# Antibody mutations against ribosomal protein uL22

A loop glutamate, with other acidic residues on either side, marks this site on large ribosomal subunit protein uL22. Nearby helices add arginines and nonpolar side chains. Every structure and outcome here is computed, and no binding has been measured.

Target sequence: MTKLDTTAEVKAIARYVRMSPLKVRRVLDQIRGRSYREALIILEFMPYKACEPVLKVLRSAVANAEHNEGLEPADLVVSQAFADGGPSLRRFRPRAQGRAYQIRKPTCHITVAVAPALADN

Starting antibody Fv: VH: QVQLVQSGAEVKKPGASVKVSCKAFGYSFLSYRNHWVRQAPGQGLEWVGWINPRTGETNYAQKFQGRVTMTRDTSISTAYMELSRLRSDDTAVYYCARRSREEPGKIIWGQGTMVTVSS VL: DIQMTQSPSSVSASVGDRVTIACRASESVEIWVNWYQQRPGKAPQLLIYAASRLLSGVPSRFSGSGSGTDFTLTINSLQPEDFATYYCQQYFSDPRTFGGGTKLEIK

The two are predicted to dock like this:
Amino acid sequence: MTKLDTTAEVKAIARYVRMSPLKVRRVLDQIRGRSYREALIILEFMPYKACEPVLKVLRSAVANAEHNEGLEPADLVVSQAFADGGPSLRRFRPRAQGRAYQIRKPTCHITVAVAPALADN
Amino acid sequence: QVQLVQSGAEVKKPGASVKVSCKAFGYSFLSYRNHWVRQAPGQGLEWVGWINPRTGETNYAQKFQGRVTMTRDTSISTAYMELSRLRSDDTAVYYCARRSREEPGKIIWGQGTMVTVSS
Amino acid sequence: DIQMTQSPSSVSASVGDRVTIACRASESVEIWVNWYQQRPGKAPQLLIYAASRLLSGVPSRFSGSGSGTDFTLTINSLQPEDFATYYCQQYFSDPRTFGGGTKLEIK
């Protein structure tokens, strides 16, 4: 189990993403604990629409780590990856017989954190 | 005011080993990986590898795998690079280097250690 | 391993000229490229990180650009102190790798 240097952990958050947290979590589960390059490869090959917003948050976390802490992307591991449920957006869609019906568009908040790895020896 | 100070120049014969030290002064010896880069006379820069001073974890360029060993002593904030089975083409200046927390992108270099391998 | 190919290997230019140095990665490194200046007999010094970000204290005549695989370093209005060898380096993944260098000579 790779230990992480939590004192150097840096994160990014995307709020109110118009996606189900469940769909996002299946992508996040695949990158948790992966190096930055491995995570990029995984996101490139997974056929899910949720990969795009997850990729954007991951890149932001890495950019923040380099800008704020001087950490190099080659050294970073995904230390946290999770989604919280956000408010549902309510929309009405017309139907052929003059009735409108409500559809619910889920939202979520995506958090990705990166940190340098600490080997447990 | 992070500073890296390396051990002095070495002259070695082929087949010997050399161990170069790199002592850190200032904050955060444990926070950043210590890199080793070498440069043969008149040639370009070549990355040798890194050590994570907190954990002792290392990563070496394939060219040096099996001949290089990087270690550290956290009690004196010092990293070491040992290169074995020396040959004449290992003659180079060996630098240690690390990132600066205070200035994004800045890299702090040691002064370099000339290692000469000659018969 | 990601290979970094620098061109030209040397360039001769006059004070006041604009000089452009190219660096190509064998696969995408996103923006994670450093540019170093190394004067004769000295350790390398970082000029630019993240492809385009000037290190504090670097003259504004230096600029960097690029993403993915193609990167450039530009010196606008060359000065006598710019005589040096310039290296690109990727830090996107291990092993970190350097370009072969570009020696800038003043006519």

Numbering runs sequentially along each chain. Binder residues carry VH or VL, and unprefixed residues, such as that glutamate, E72, belong to the target. Each design is compared with its parent, the best design so far.

## VH Y32R

In CDR-H1, VH Y32 hydrogen-bonds to the E69 backbone and rests on L71. How does arginine fare?

It scores above the starting design and becomes the parent. Arginine keeps those contacts, reaches the G70 backbone and forms a salt bridge with E69. Positive charge probably suits this acidic stretch, even though VH R99 and VL Y91 lose backbone hydrogen bonds.

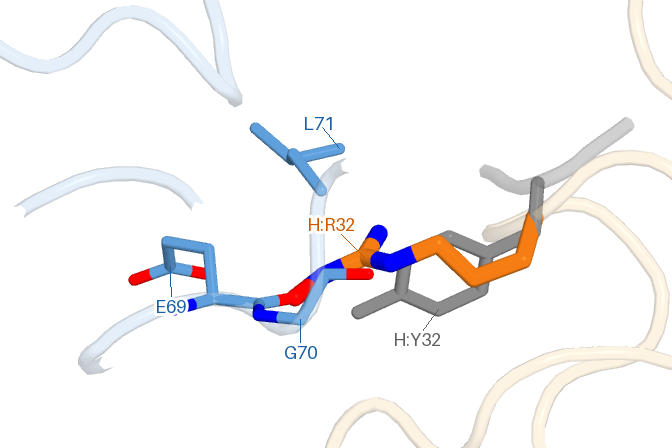
VH Y32R, with the old side chain gray, the new one orange and target residues E69, G70 and L71 blue. Dashes in these pictures mark polar contacts in a single prediction; a bond that most other predictions lack is treated as absent in the text.

## VH P53L + VL R96W

VH P53 in CDR-H2 has no lasting target contact, while VL R96 in CDR-L3 forms salt bridges with E72 and D75. What do leucine and tryptophan bring?

The pair scores above the parent and is carried forward. VH L53 stays off the target and VL W96 only grazes E72, but VH R33 and VH H35 now engage that glutamate. Relief of crowded positive charge may help, although neither mutation is tested alone.

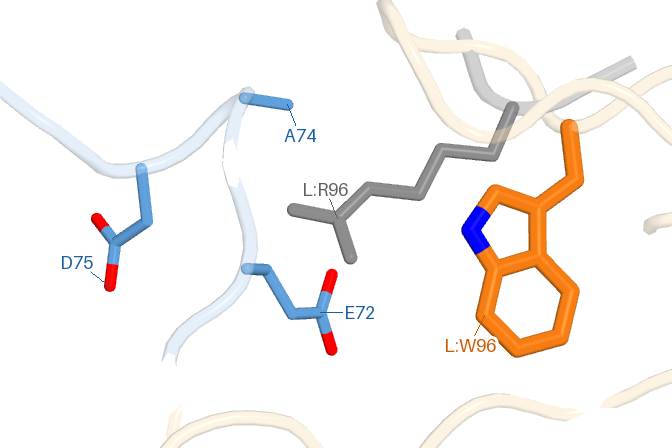
VL R96W beside E72, A74 and D75.

## VH R32G + VL R53L

VH R32 now pairs with D5 and lies against P116, and VL R53 in CDR-L2 hydrogen-bonds to H67. What happens without these arginines?

The design scores below the parent. Neither replacement holds a target contact. The lost polar interactions are a plausible cause, but the cost cannot be divided between the mutations.

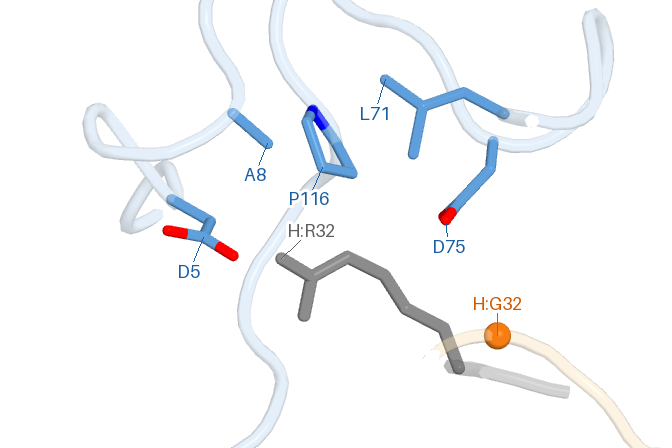
VH R32G with D5 and P116.

## VH R54I + VH I107T

VH R54 in CDR-H2 forms a salt bridge with D5, whereas VH I107 in CDR-H3 makes no regular contact. How do isoleucine and threonine compare?

Together they score above the parent, and both are kept. VH I54 brushes L118, VH T107 stays clear, and VH R101 settles against E69, while VL R53 loses its hydrogen bond. The lost salt bridge may be dispensable because VH R32 also reaches D5, but the contacts do not clearly explain the gain.

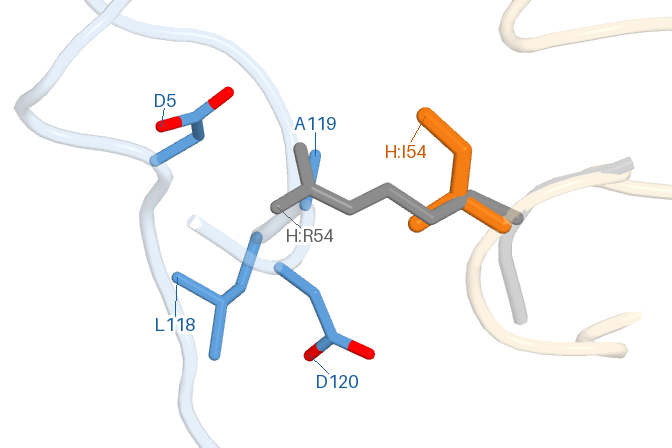
VH R54I near D5 and L118.

## VL E30D + VL Y91K

VL E30 in CDR-L1 hydrogen-bonds to Y36, touches L40 and pairs with R59. VL Y91 in CDR-L3 hydrogen-bonds to E66 and lies over E66 and P73. What follows from a shorter acid and a lysine?

This combination scores below the parent. Aspartate keeps the same partners, but lysine only skims E66 and P73, and VH R99 loses packing against E66 and E72. The missing ring may matter, though the shorter acid could share the blame.

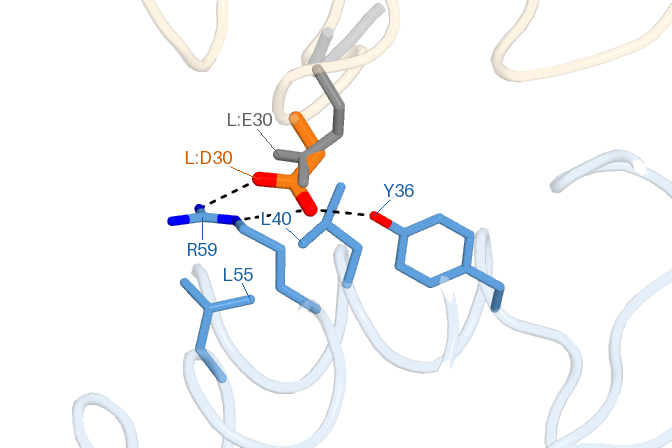
VL E30D with Y36, L40, L55 and R59.

## VL E27L + VL Y49F

VL E27 in CDR-L1 pairs with R37, and framework residue VL Y49 hydrogen-bonds to H67. What does removing their polar groups do?

The design scores about level with the parent, which stays. Leucine hardly reaches R37, phenylalanine leans on H67, and VL R53 regains its hydrogen bond to H67. The original polar contacts seem replaceable.

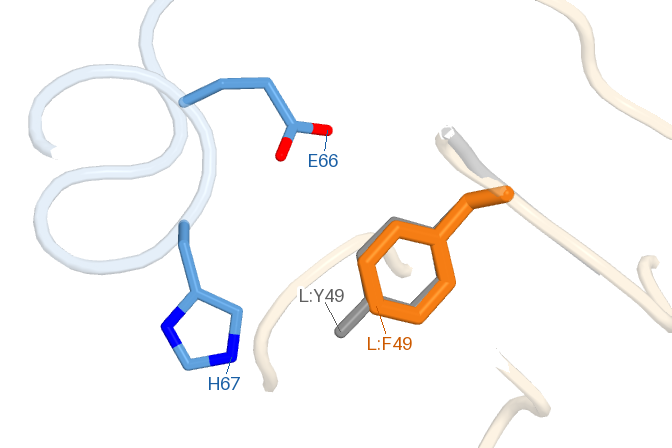
VL Y49F beside E66 and H67.

## VH I54T + VL E30D

VH I54 lightly touches L118, and VL E30 meets Y36, L40 and R59. Where do threonine and aspartate leave the design?

It scores far below the parent. Threonine has no persistent contact, while aspartate retains the glutamate's interactions. Such small differences do not explain so large a drop.

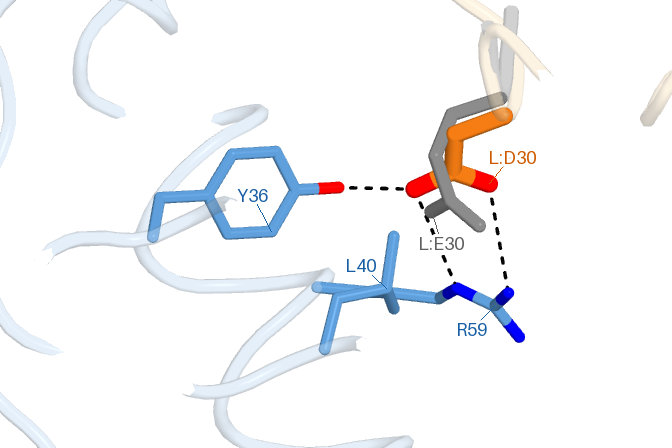
VL E30D facing Y36, L40 and R59.

## VL W96K

VL W96 makes only glancing contact with E72. How does lysine do beside this acid?

Lysine scores below the parent. It forms a salt bridge with E72, but VH H35, VH R101 and VL Y91 each lose some packing. Tryptophan's bulk probably supports the surrounding interface better than another positive charge does.

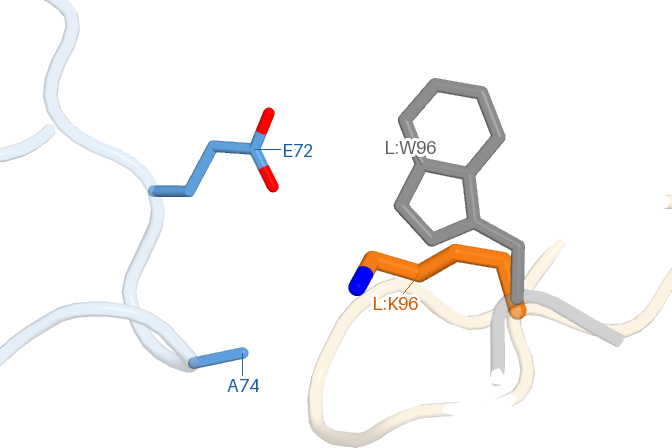
VL W96K near E72 and A74.

## VH P104E + VL Y91E

VH P104 in CDR-H3 sits against H67, and VL Y91 engages E66 and P73. What if both become glutamate?

The result scores far below the parent, and the complex cannot be reliably modelled. Repulsion near E66 is a likely contributor, as is losing the aromatic ring or proline's rigidity.

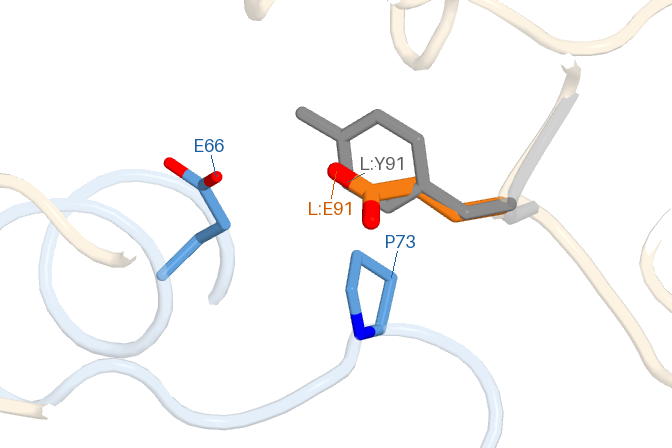
VL Y91E laid onto the parent's pose, with E66 and P73.

## VH R33E + VL S93F

VH R33 in CDR-H1 forms salt bridges with E72 and D75, and VL S93 in CDR-L3 hydrogen-bonds to R37. How do a reversed charge and an added ring fare?

They score far below the parent, leaving the antibody's placement uncertain. Glutamate would presumably repel E72 and D75, and phenylalanine cannot supply serine's hydroxyl. Either could be responsible.

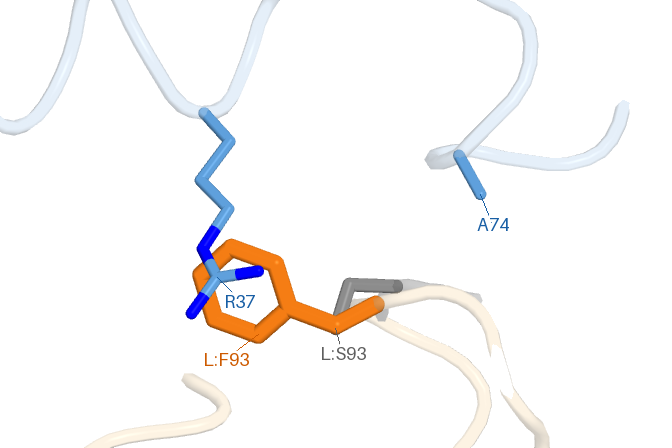
VL S93F overlaid on the parent's pose, with R37 and A74.

## VH R99Y + VL F92Y

VH R99 in CDR-H3 pairs with E66 and touches E72. VL F92 in CDR-L3 nestles against Y36, R37 and L40. What does tyrosine do at both positions?

This design scores far below the parent and yields no dependable arrangement of the complex. Losing the charge beside E66 may be costly, and the added hydroxyl at VL 92 may fit poorly, but these effects are not separated.

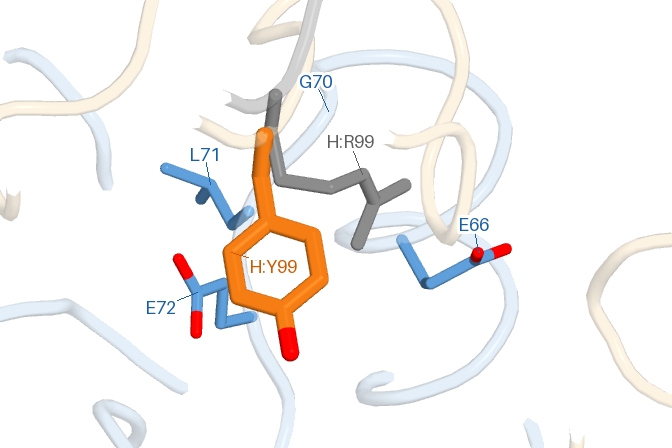
VH R99Y placed on the parent's pose, with E66, G70, L71 and E72.

## VH I54F

VH I54 just reaches L118. What comes of a larger, aromatic side chain?

Phenylalanine scores about the same as the parent and is not kept. It finds no stable contact, which suggests that extra nonpolar bulk has little to work with here.

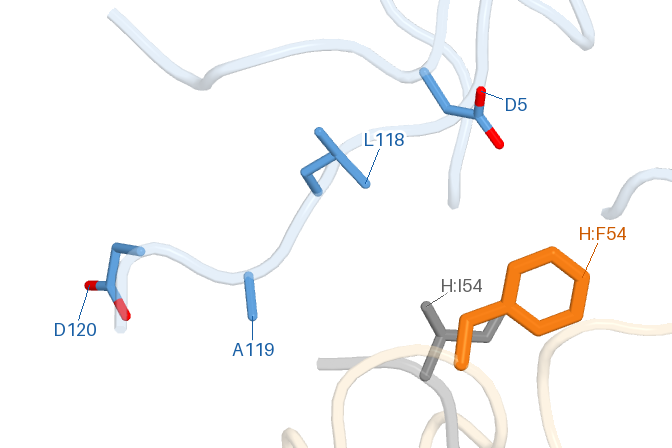
VH I54F near D5, L118 and A119.

## VH R32G + VH I54L

VH R32 contacts D5 and P116, and VH I54 grazes L118. How do glycine and leucine compare?

The design scores roughly even with the parent, which remains. Glycine gives up the arginine's contacts, leucine still brushes L118, and VH E57 meets A119. The D5 salt bridge appears dispensable in this setting, unless the other changes compensate.

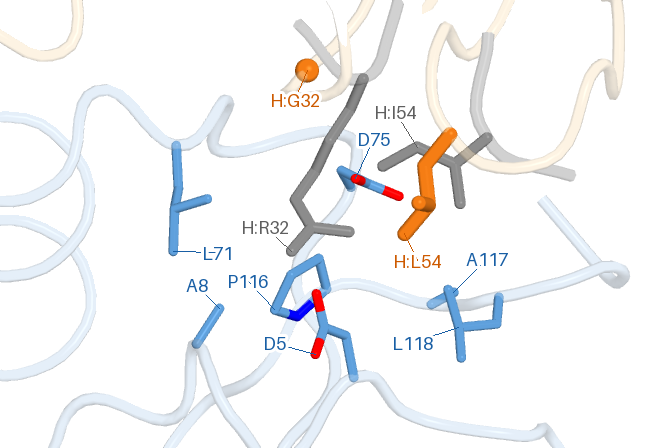
VH R32G + VH I54L with D5, P116 and L118.

## VH R33K

VH R33 pairs with both E72 and D75. What changes with lysine?

The score is essentially unchanged, so the parent stays. Lysine holds D75 but lets go of E72. A positive charge that reaches D75 seems sufficient.

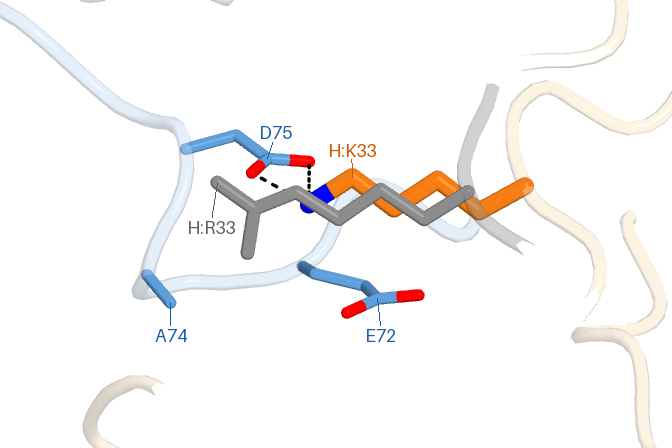
VH R33K beside E72, A74 and D75.

## VH T55F + VL R53Q

VH T55 in CDR-H2 rests on L118, and VL R53 now only skims H67. What do phenylalanine and glutamine offer?

They score on a par with the parent and are not carried forward. The ring takes over the L118 contact, while glutamine stays clear of H67. Both positions look tolerant here.

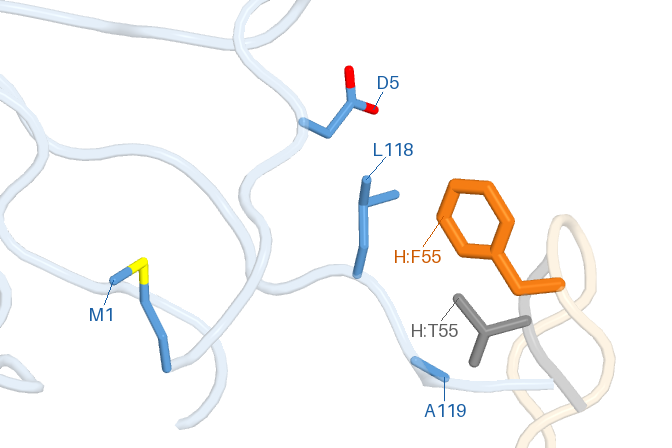
VH T55F with D5, L118 and A119.

## VH R33S + VL W32H

VH R33 engages E72 and D75. VL W32 in CDR-L1 hydrogen-bonds to Y36 and spreads across Y36, V62, A63, E66 and P73. What happens with smaller side chains?

The pair scores far below the parent. The antibody shifts, serine scarcely reaches E72, and histidine keeps only Y36 and P73. Lost charge pairing and reduced packing could both contribute.

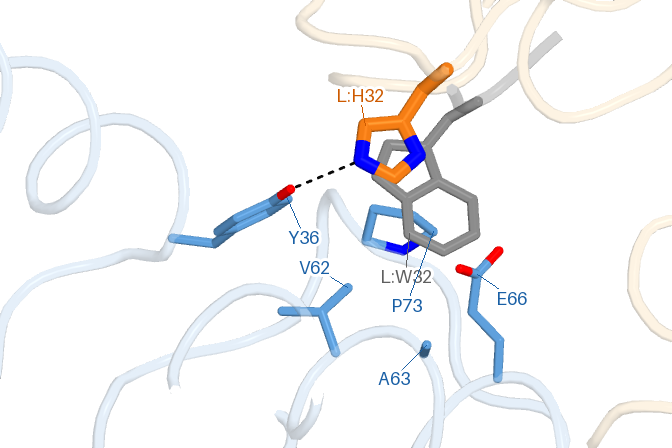
VL W32H with Y36, V62, A63, E66 and P73.

## VH I54Y + VL E30M

VH I54 brushes L118, while VL E30 bonds with Y36 and R59 and touches L40. How do tyrosine and methionine fare?

The design scores far below the parent. Tyrosine makes no lasting contact, and methionine lies against L40 and R59 without the hydrogen bond or salt bridge. Since phenylalanine is tolerated at VH 54, the missing carboxylate is the likelier cause, though it is not isolated.

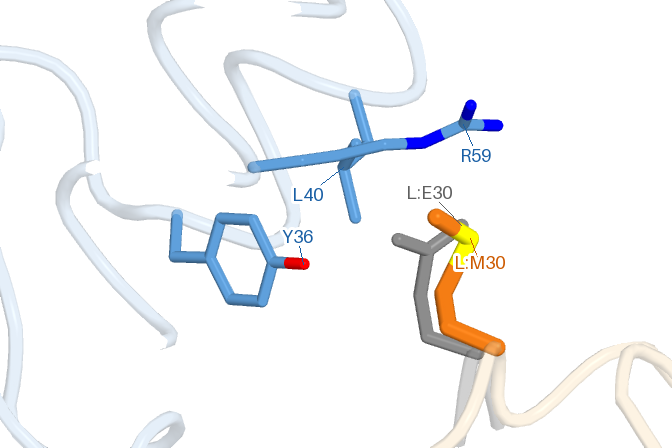
VL E30M beside Y36, L40 and R59.

## What the predictions favor

The best design carries VH Y32R + VH P53L + VH R54I + VH I107T + VL R96W. It scores far above the start, and its interface is confidently predicted.

Final sequence: VH: QVQLVQSGAEVKKPGASVKVSCKAFGYSFLSRRNHWVRQAPGQGLEWVGWINLITGETNYAQKFQGRVTMTRDTSISTAYMELSRLRSDDTAVYYCARRSREEPGKTIWGQGTMVTVSS VL: DIQMTQSPSSVSASVGDRVTIACRASESVEIWVNWYQQRPGKAPQLLIYAASRLLSGVPSRFSGSGSGTDFTLTINSLQPEDFATYYCQQYFSDPWTFGGGTKLEIK

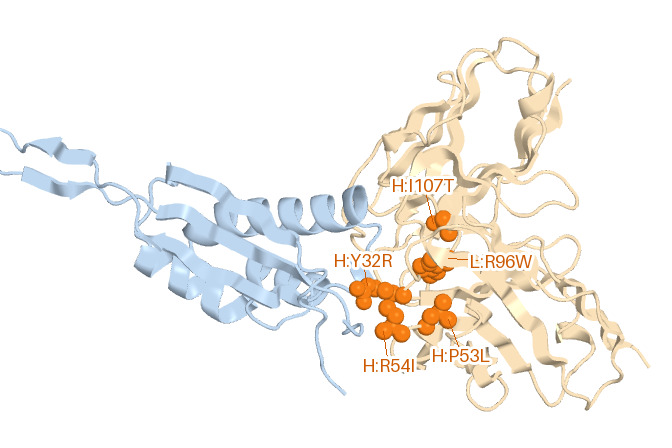
The final complex, with the target pale blue, the binder pale orange and side chains that differ from the start as orange spheres.

The predictions favor positive side chains facing the target's acidic stretch: arginine or lysine at VH 33 for D75, with VH R99 meeting E66 and VH R101 meeting E69. VH H35 hydrogen-bonds to E72, beside which VL 96 does better as tryptophan than as lysine. Arginine scores above tyrosine at VH 32, although its later contacts appear less important.

On the VL side, the favored design lays aromatic rings over the target, with VL W32 and VL Y91 around E66 and P73, and VL F92 against Y36, R37 and L40. It also keeps glutamate at VL 30 for Y36 and R59, and a small hydrogen-bonding residue at VL 93 for R37. These preferences are tentative because they come from paired mutations.

VL 27, VL 49 and VH 55 tolerate the replacements tried, and VH 54 accepts isoleucine, leucine or phenylalanine. The predictions argue against placing acids opposite the acidic stretch, removing the charge at VH 33 or VH 99, giving up the large VL rings, and shortening or neutralizing VL E30.